User: Which surface does this 63-residue minibinder cover on its target, a 4-fold beta flower domain-containing protein from a Chitinophagaceae bacterium?

Target: MYPIINQQQKVIAYFYHHMIIDNSLQQVMGIVLGDIVYGYHNKPVGKLLHGNFRNADGKLLGMIADEHLHLQPSTDEMKHYIVQGWQIVMQVKDHTAMWVKEVSQWHQESITEVLMNHFPIGLALAVD

Starting binder: NNLTKDERLVILYQDLFDLNIAIYVKKRDEAIAGGMTEESEQALQDLAEELGAILQATFPAND

Computed backbone of the complex, before any changes:
Amino acid sequence: MYPIINQQQKVIAYFYHHMIIDNSLQQVMGIVLGDIVYGYHNKPVGKLLHGNFRNADGKLLGMIADEHLHLQPSTDEMKHYIVQGWQIVMQVKDHTAMWVKEVSQWHQESITEVLMNHFPIGLALAVD
Amino acid sequence: NNLTKDERLVILYQDLFDLNIAIYVKKRDEAIAGGMTEESEQALQDLAEELGAILQATFPAND
Repeated sequence: MYPIINQQQKVIAYFYHHMIIDNSLQQVMGIVLGDIVYGYHNKPVGKLLHGNFRNADGKLLGMIADEHLHLQPSTDEMKHYIVQGWQIVMQVKDHTAMWVKEVSQWHQESITEVLMNHFPIGLALAVD
Repeated sequence: NNLTKDERLVILYQDLFDLNIAIYVKKRDEAIAGGMTEESEQALQDLAEELGAILQATFPAND
């Protein structure tokens, strides 16, 4: 897993095989399909372009950090992530094409906040 | 090849998931290029469900 960092270079999430994993490493918050980023809202939240997460205005939401150390999930964690990640794919309803320009400005909210804004606890049943 | 059973299973699951994503993305892009309709949206939904079933069938029963 690769860290995703904010403007202050703080780790806010992790990236693993098209999936955006929460900072506690417990659940998948979103998925990347091609370059389009989805959460549980069935509408795209932005794009992943050149290692950078961006909203529709092209403002930065997060960056994949190319650090020399990255975490590997356990077999059980990986299975859990894959099941959750595919559940997001099955909920995608909006396939609208999106064009995103790359600007240097950071958005006020990070990728974690954008993915979780309408579901801060997930109201996703904790199916643990 | 001196990979353990667990290492082979991890590689298998990762590869299968990545393949499923690629298949879905390709079909989505084809549907967008042809003009998205209710029928092509349903076909994408059916594909996602079929690929999800393949993922579940690949997981071992336990352990």

Model: It covers a target helix bearing Met78, Ile82, Trp86, Val89 and Met90, neighbouring strands bearing Tyr16, Met19, Ile31 and Leu33, and loops bearing His17, His18 and His95. The binder's first helix reaches across strands and helix, while its second lies mainly along the helix. All structures and binding effects here are computed, not measured.

User: Taking the starting binder as the incumbent, is Phe17Leu+Phe59Arg a gain or a loss?

Model: A predicted wash. Leu17 keeps the phenylalanine's contacts with target Met19, Ile82 and Trp86 but loses His17, so a smaller hydrophobic group may suffice. Arg59 leaves target Ile82 and Val83 for Lys79.

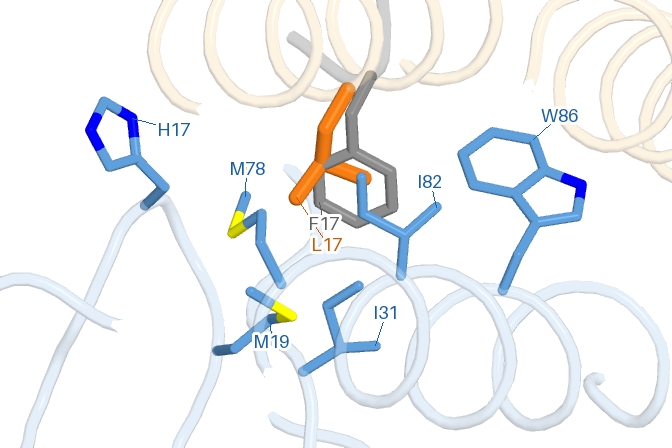
Phe17Leu near target Met19, Ile82 and Trp86, with the old side chain gray, the new orange and target residues blue. Here and below, any dashes link polar atoms that lie close in one sampled model; the text goes by what most predictions agree on, which may be fewer bonds.

User: How would affinity compare with Phe17Tyr+Val25Thr?

Model: Predicted affinity is far lower, and the mutant has no reliable placement. Both substitutions put a hydroxyl where nonpolar groups met the target, at Met19, Ile82 and Trp86 for Phe17 and at Leu33 for Val25. Burying either could be costly.

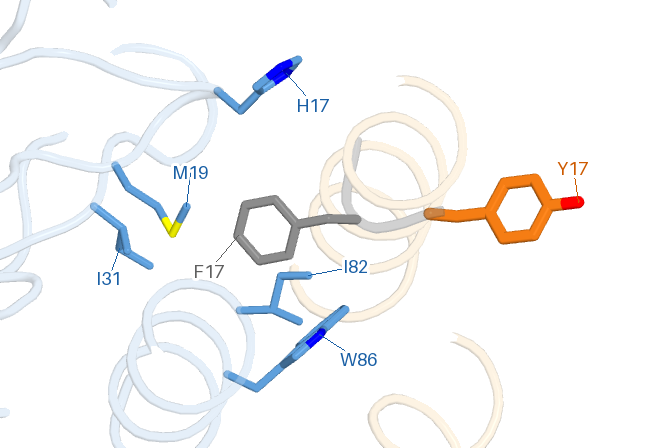
Phe17Tyr with target His17, Met19, Ile31, Ile82 and Trp86.

User: Does Phe17Asp+Gly52Glu compromise recognition?

Model: Yes, severely, in the prediction. The binder shifts, and neither new residue holds a contact. Aspartate probably suits the phenylalanine's hydrophobic site poorly, though glutamate, replacing a glycine that grazed target Trp86, may contribute.

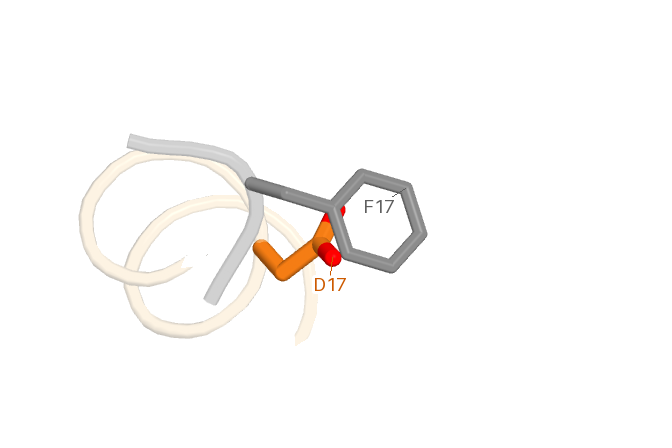
Phe17Asp, with the old binder laid onto the new pose and no target residue near enough to draw.

User: Is Asn20Tyr+Gly52Ser likely to be harmful?

Model: No, it is predicted to be neutral. Tyr20 rests on target Trp86 as asparagine did, and Ser52 now lies against Trp86 and Met90. There seems to be room here, but no net reward for filling it.

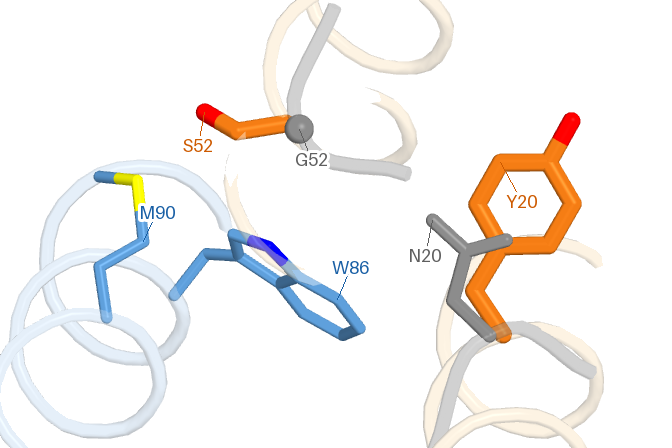
Gly52Ser and Asn20Tyr beside target Trp86 and Met90.

User: Gain or loss for Leu55Phe+Phe59Glu?

Model: Seemingly neither, as modelled. Phe55 preserves the leucine's contacts with target Ile82 and Trp86. Glu59 only brushes Val83, which again suggests that the ring at 59 is dispensable.

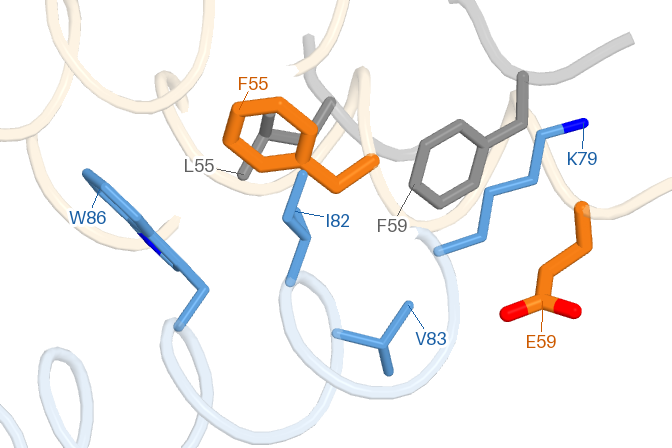
Leu55Phe and Phe59Glu with target Lys79, Ile82, Val83 and Trp86.

User: Imagine the incumbent with Ile21Leu+Arg28Pro. How does it compare?

Model: Its expected affinity is much lower, with no dependable binding arrangement. Ile21 sat among target His18, Ile31, Leu33 and Trp86, and Arg28 hydrogen-bonded to the Leu33 backbone. Proline cannot donate that bond and may distort the helix, although leucine's different shape could also matter.

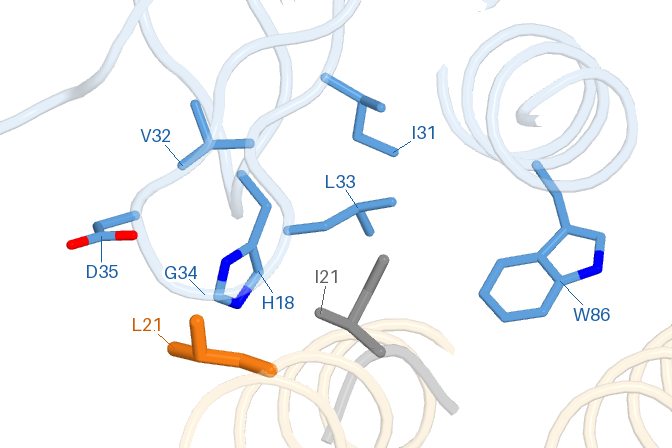
Ile21Leu laid onto the earlier pose, near target His18, Ile31, Leu33 and Trp86.

User: Does recognition suffer with Met36Gln+Leu44Lys?

Model: Yes, it is predicted to weaken. Both original side chains lay against target His95. Gln36 still does, but Lys44 has no lasting contact, so that ring may prefer nonpolar neighbours.

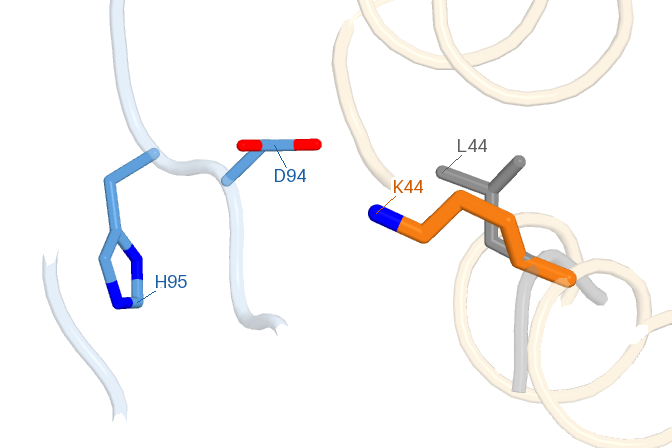
Leu44Lys near target Asp94 and His95.

User: Would Asn20Ser+Ala48Lys do harm?

Model: The computed effect is neutral. Ser20 stays on target Trp86. Lys48 keeps the alanine's backbone hydrogen bond to Trp86 and adds bonds to the Val89 and Val92 backbones. Lost contacts with target Ile31, Ile82 and His95 may offset these.

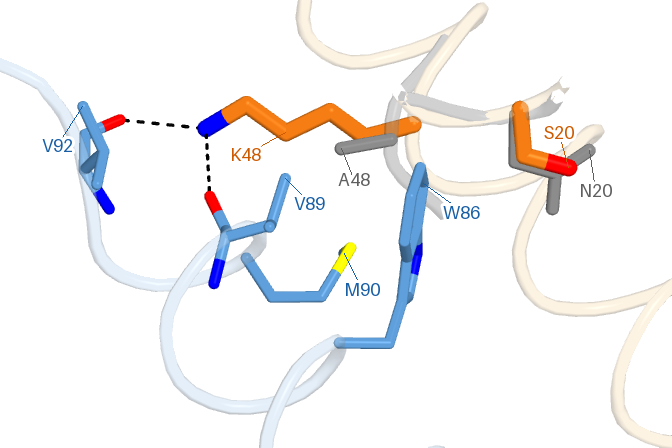
Ala48Lys and Asn20Ser with target Trp86, Val89, Met90 and Val92.

User: Is Gln14Glu+Glu41Lys a gain or a loss?

Model: A predicted gain, and this mutant becomes the incumbent. Glu14 retains the glutamine's hydrogen bond to target Tyr16 and adds one to His17, plausibly because a carboxylate is a good acceptor. Position 41 has no persistent contact before or after, but its charge reversal could still contribute.

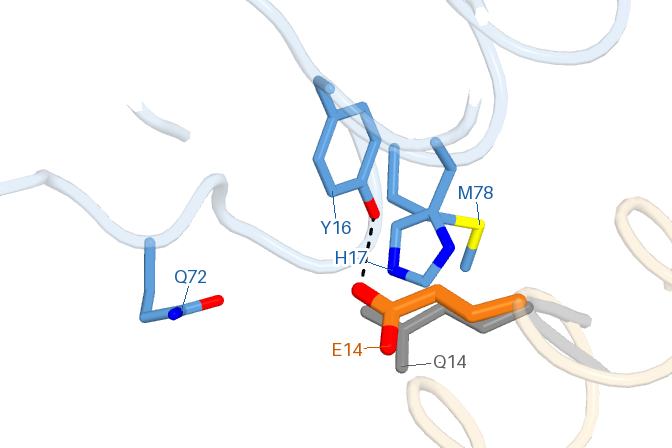
Gln14Glu with target Tyr16, His17, Gln72 and Met78.

User: How would Ile32Val+Leu55Met compare with that incumbent?

Model: Modelled affinity is roughly unchanged. Position 32 just skims target His95 either way. Met55 keeps target Trp86 and gives up Ile82, a contact it can apparently spare.

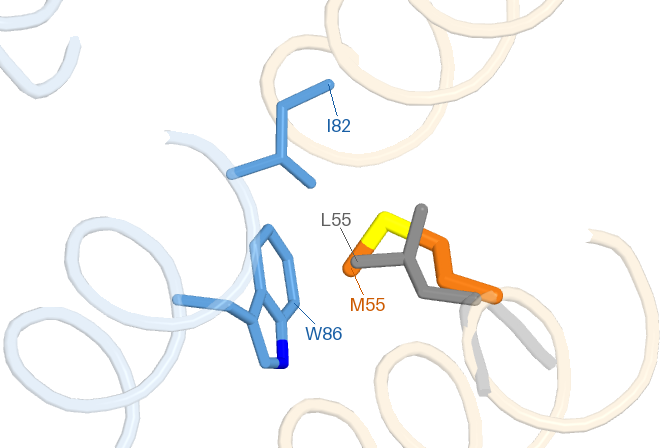
Leu55Met beside target Ile82 and Trp86.

User: Does Phe17Met+Ala48Leu compromise recognition?

Model: Yes, according to the prediction. Met17 keeps target Met19 and Trp86 but loses His17 and Ile82. Leu48 moves from target Met90 to Val89, while binder Ile21 and Tyr24 come off Trp86 and Val89 respectively. Poorer filling at 17 or crowding at 48 could be responsible.

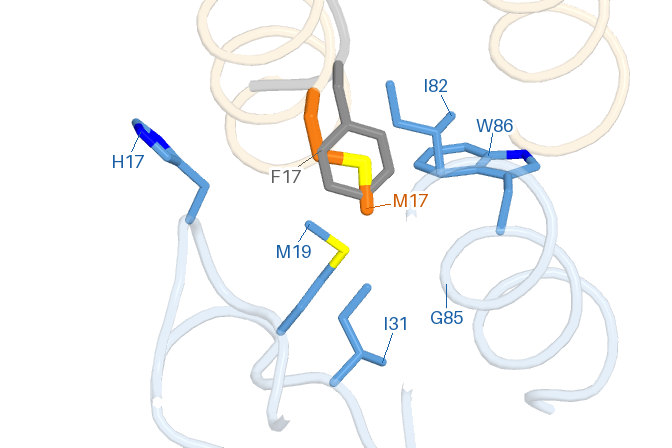
Phe17Met with target His17, Met19, Ile31, Ile82 and Trp86.

User: Is Asp6Arg+Glu49Gln likely to hurt?

Model: No, the expected effect is neutral. The longer Arg6 turns a glancing contact with target Thr75 into a hydrogen bond, and position 49 remains at the fringe of target Met90. Binder Glu14 loses its bond to target His17, perhaps cancelling any benefit.

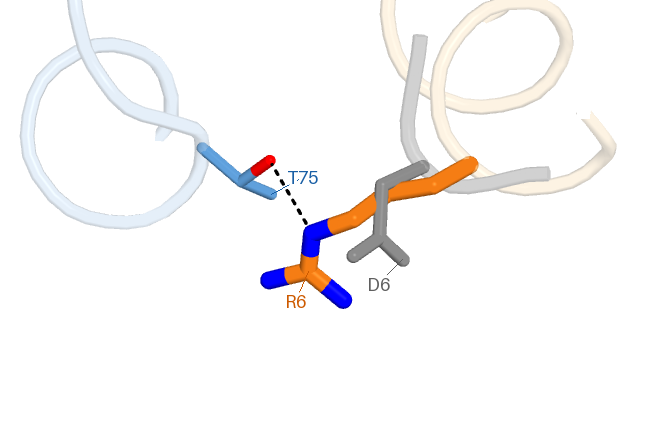
Asp6Arg beside target Thr75.

User: Gain or loss with Tyr24Met+Leu44Thr?

Model: A computed loss. Met24 keeps target Val89 but exchanges Leu33 for Trp86, and Thr44 still meets target His95 with a smaller, more polar group. Both substitutions may thin the hydrophobic cover at this end.

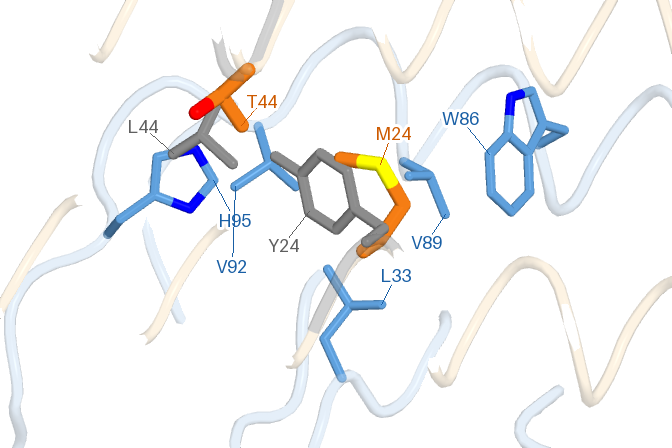
Tyr24Met and Leu44Thr with target Leu33, Trp86, Val89 and His95.

User: Suppose the only difference is Val10Met+Tyr13Asn. What happens to affinity?

Model: It is predicted to be comparable. Met10 trades target Thr75 for Pro73, and both positions still touch Met78. This edge seems tolerant of changes in size.

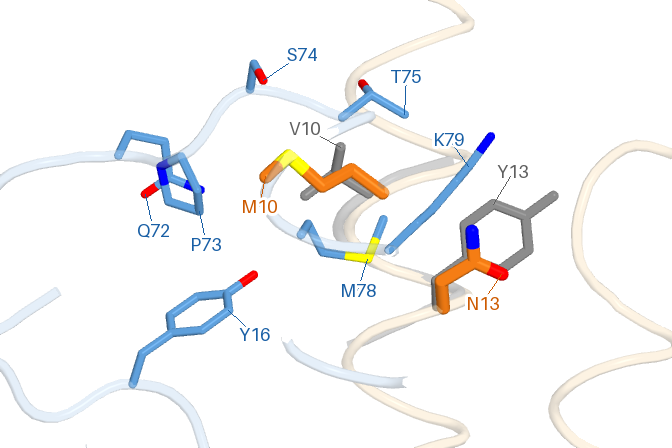
Val10Met and Tyr13Asn near target Pro73, Thr75 and Met78.

User: Is recognition compromised by Asn20Trp+Ala48Ile?

Model: Yes, modelled recognition declines. Trp20 stays against target Trp86, and Ile48 adds Val89 to its contact with Met90. Binder Tyr24 moves from Val89 to target His95, and contacts with target Ile31 and Leu33 are lost. The added bulk may displace useful packing.

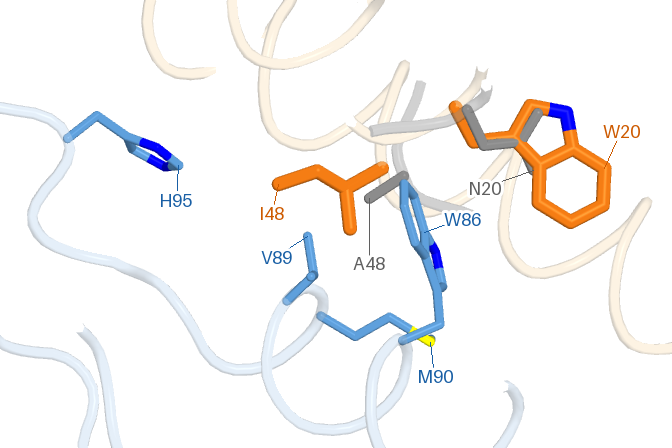
Ala48Ile and Asn20Trp with target Trp86, Val89, Met90 and His95.

User: Is Asn20His+Leu55Lys likely to be harmful?

Model: No, it is predicted to make little difference. His20 keeps target Trp86, and Lys55 keeps Ile82 and Trp86. Lysine's hydrocarbon stem can presumably stand in for leucine.

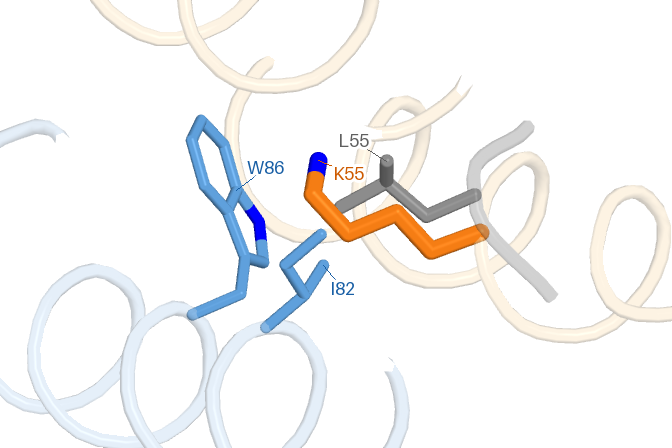
Leu55Lys beside target Ile82 and Trp86.

User: Is Asp18His+Pro60Asp a gain or a loss?

Model: A gain in the prediction, making it the new incumbent. Binder Asp18 hydrogen-bonded to target His17, whereas the new histidine bonds to target His18. Pro60 grazed target Lys79 and Asp60 has no stable contact, while the first helix resettles around target Gln72 and Thr75. Either the new bond or removing a proline from the second helix could help.

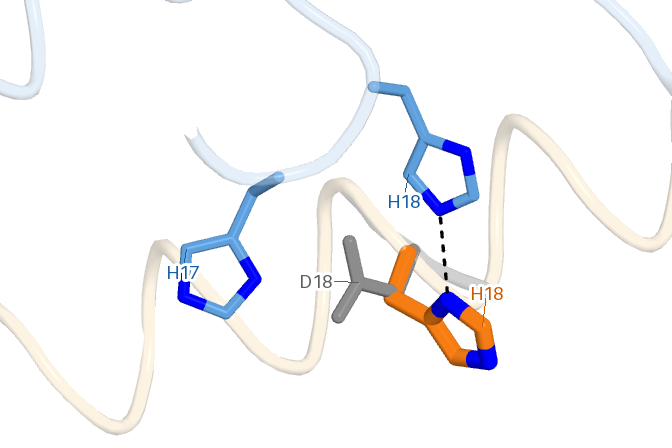
Asp18His with target His17 and His18.

User: How would Arg28Lys+Gln45Lys compare now?

Model: Expected affinity is about the same. Lys28 swaps the bond to the target's Leu33 backbone for one to Tyr38 and touches His95. Lys45 forfeits the glutamine's bond to the target's Met90 backbone. Neither original bond appears essential.

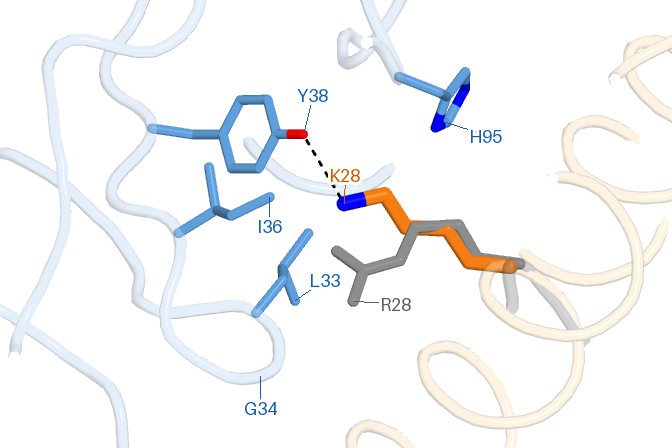
Arg28Lys with target Leu33, Gly34, Tyr38 and His95.

User: Does Glu49Lys+Leu51Gln compromise recognition?

Model: No, predicted recognition is unaffected. Position 49 remains marginal to target Met90, and Gln51 lies on target Trp86 as leucine did, suggesting that this spot accepts a polar group.

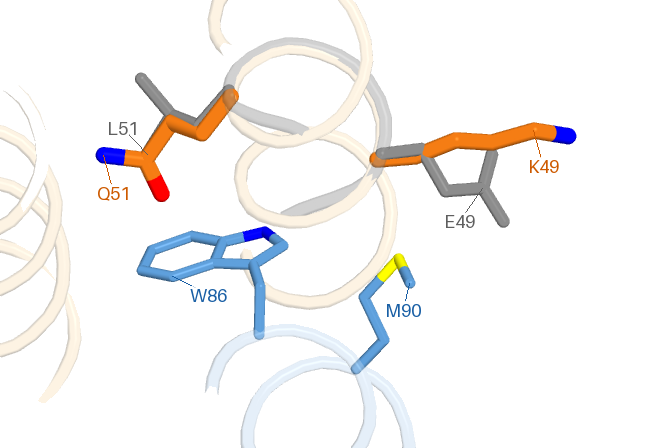
Leu51Gln and Glu49Lys near target Trp86 and Met90.

User: Which design is best overall?

Model: The one carrying Gln14Glu+Glu41Lys+Asp18His+Pro60Asp. It is predicted to bind far better than the start, with a confidently modelled interface. In it, binder Glu14 bonds to target Tyr16 but no longer to His17, and binder Asp63 forms a salt bridge with target Lys79.

Final binder: NNLTKDERLVILYEDLFHLNIAIYVKKRDEAIAGGMTEESKQALQDLAEELGAILQATFDAND

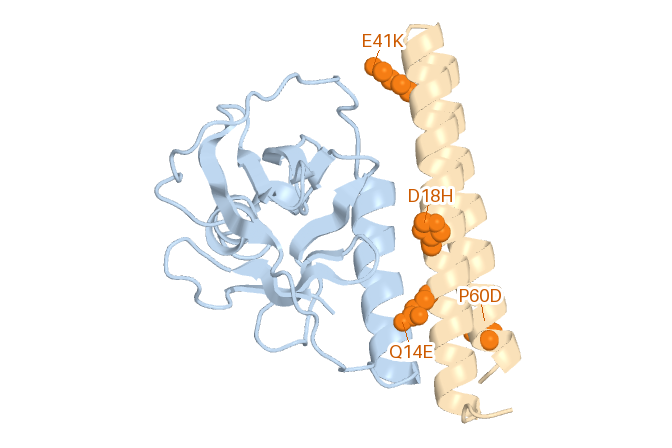
The final complex, with the target pale blue, the binder pale orange and side chains differing from the start as orange spheres.

User: So what does this target want from a binder?

Model: The predictions favor a hydrophobic centre, with binder Phe17 and Ile21 covering target Met19, Ile31, Leu33, Ile82 and Trp86. Leucine appears acceptable at 17. They also favor keeping binder Tyr24 and Val25 over target Leu33, Leu44 against target His95, and a small Ala48 beside target Trp86, although lysine is tolerated there.

Alongside that centre, they favor hydrogen-bonding partners: Glu14 for target Tyr16, histidine at 18 for target His18, and arginine or lysine at 28. Lys41 and Asp60 accompany the gains without steady contacts. Binder positions 10, 13, 49, 51, 55 and 59 look permissive, as does 20, with tryptophan in doubt.

The predictions argue against tyrosine, aspartate or methionine at 17, proline at 28, polar replacements at 25 or 44, and leucine or isoleucine at 48. Every substitution comes paired with another, so these preferences for single positions remain inferences.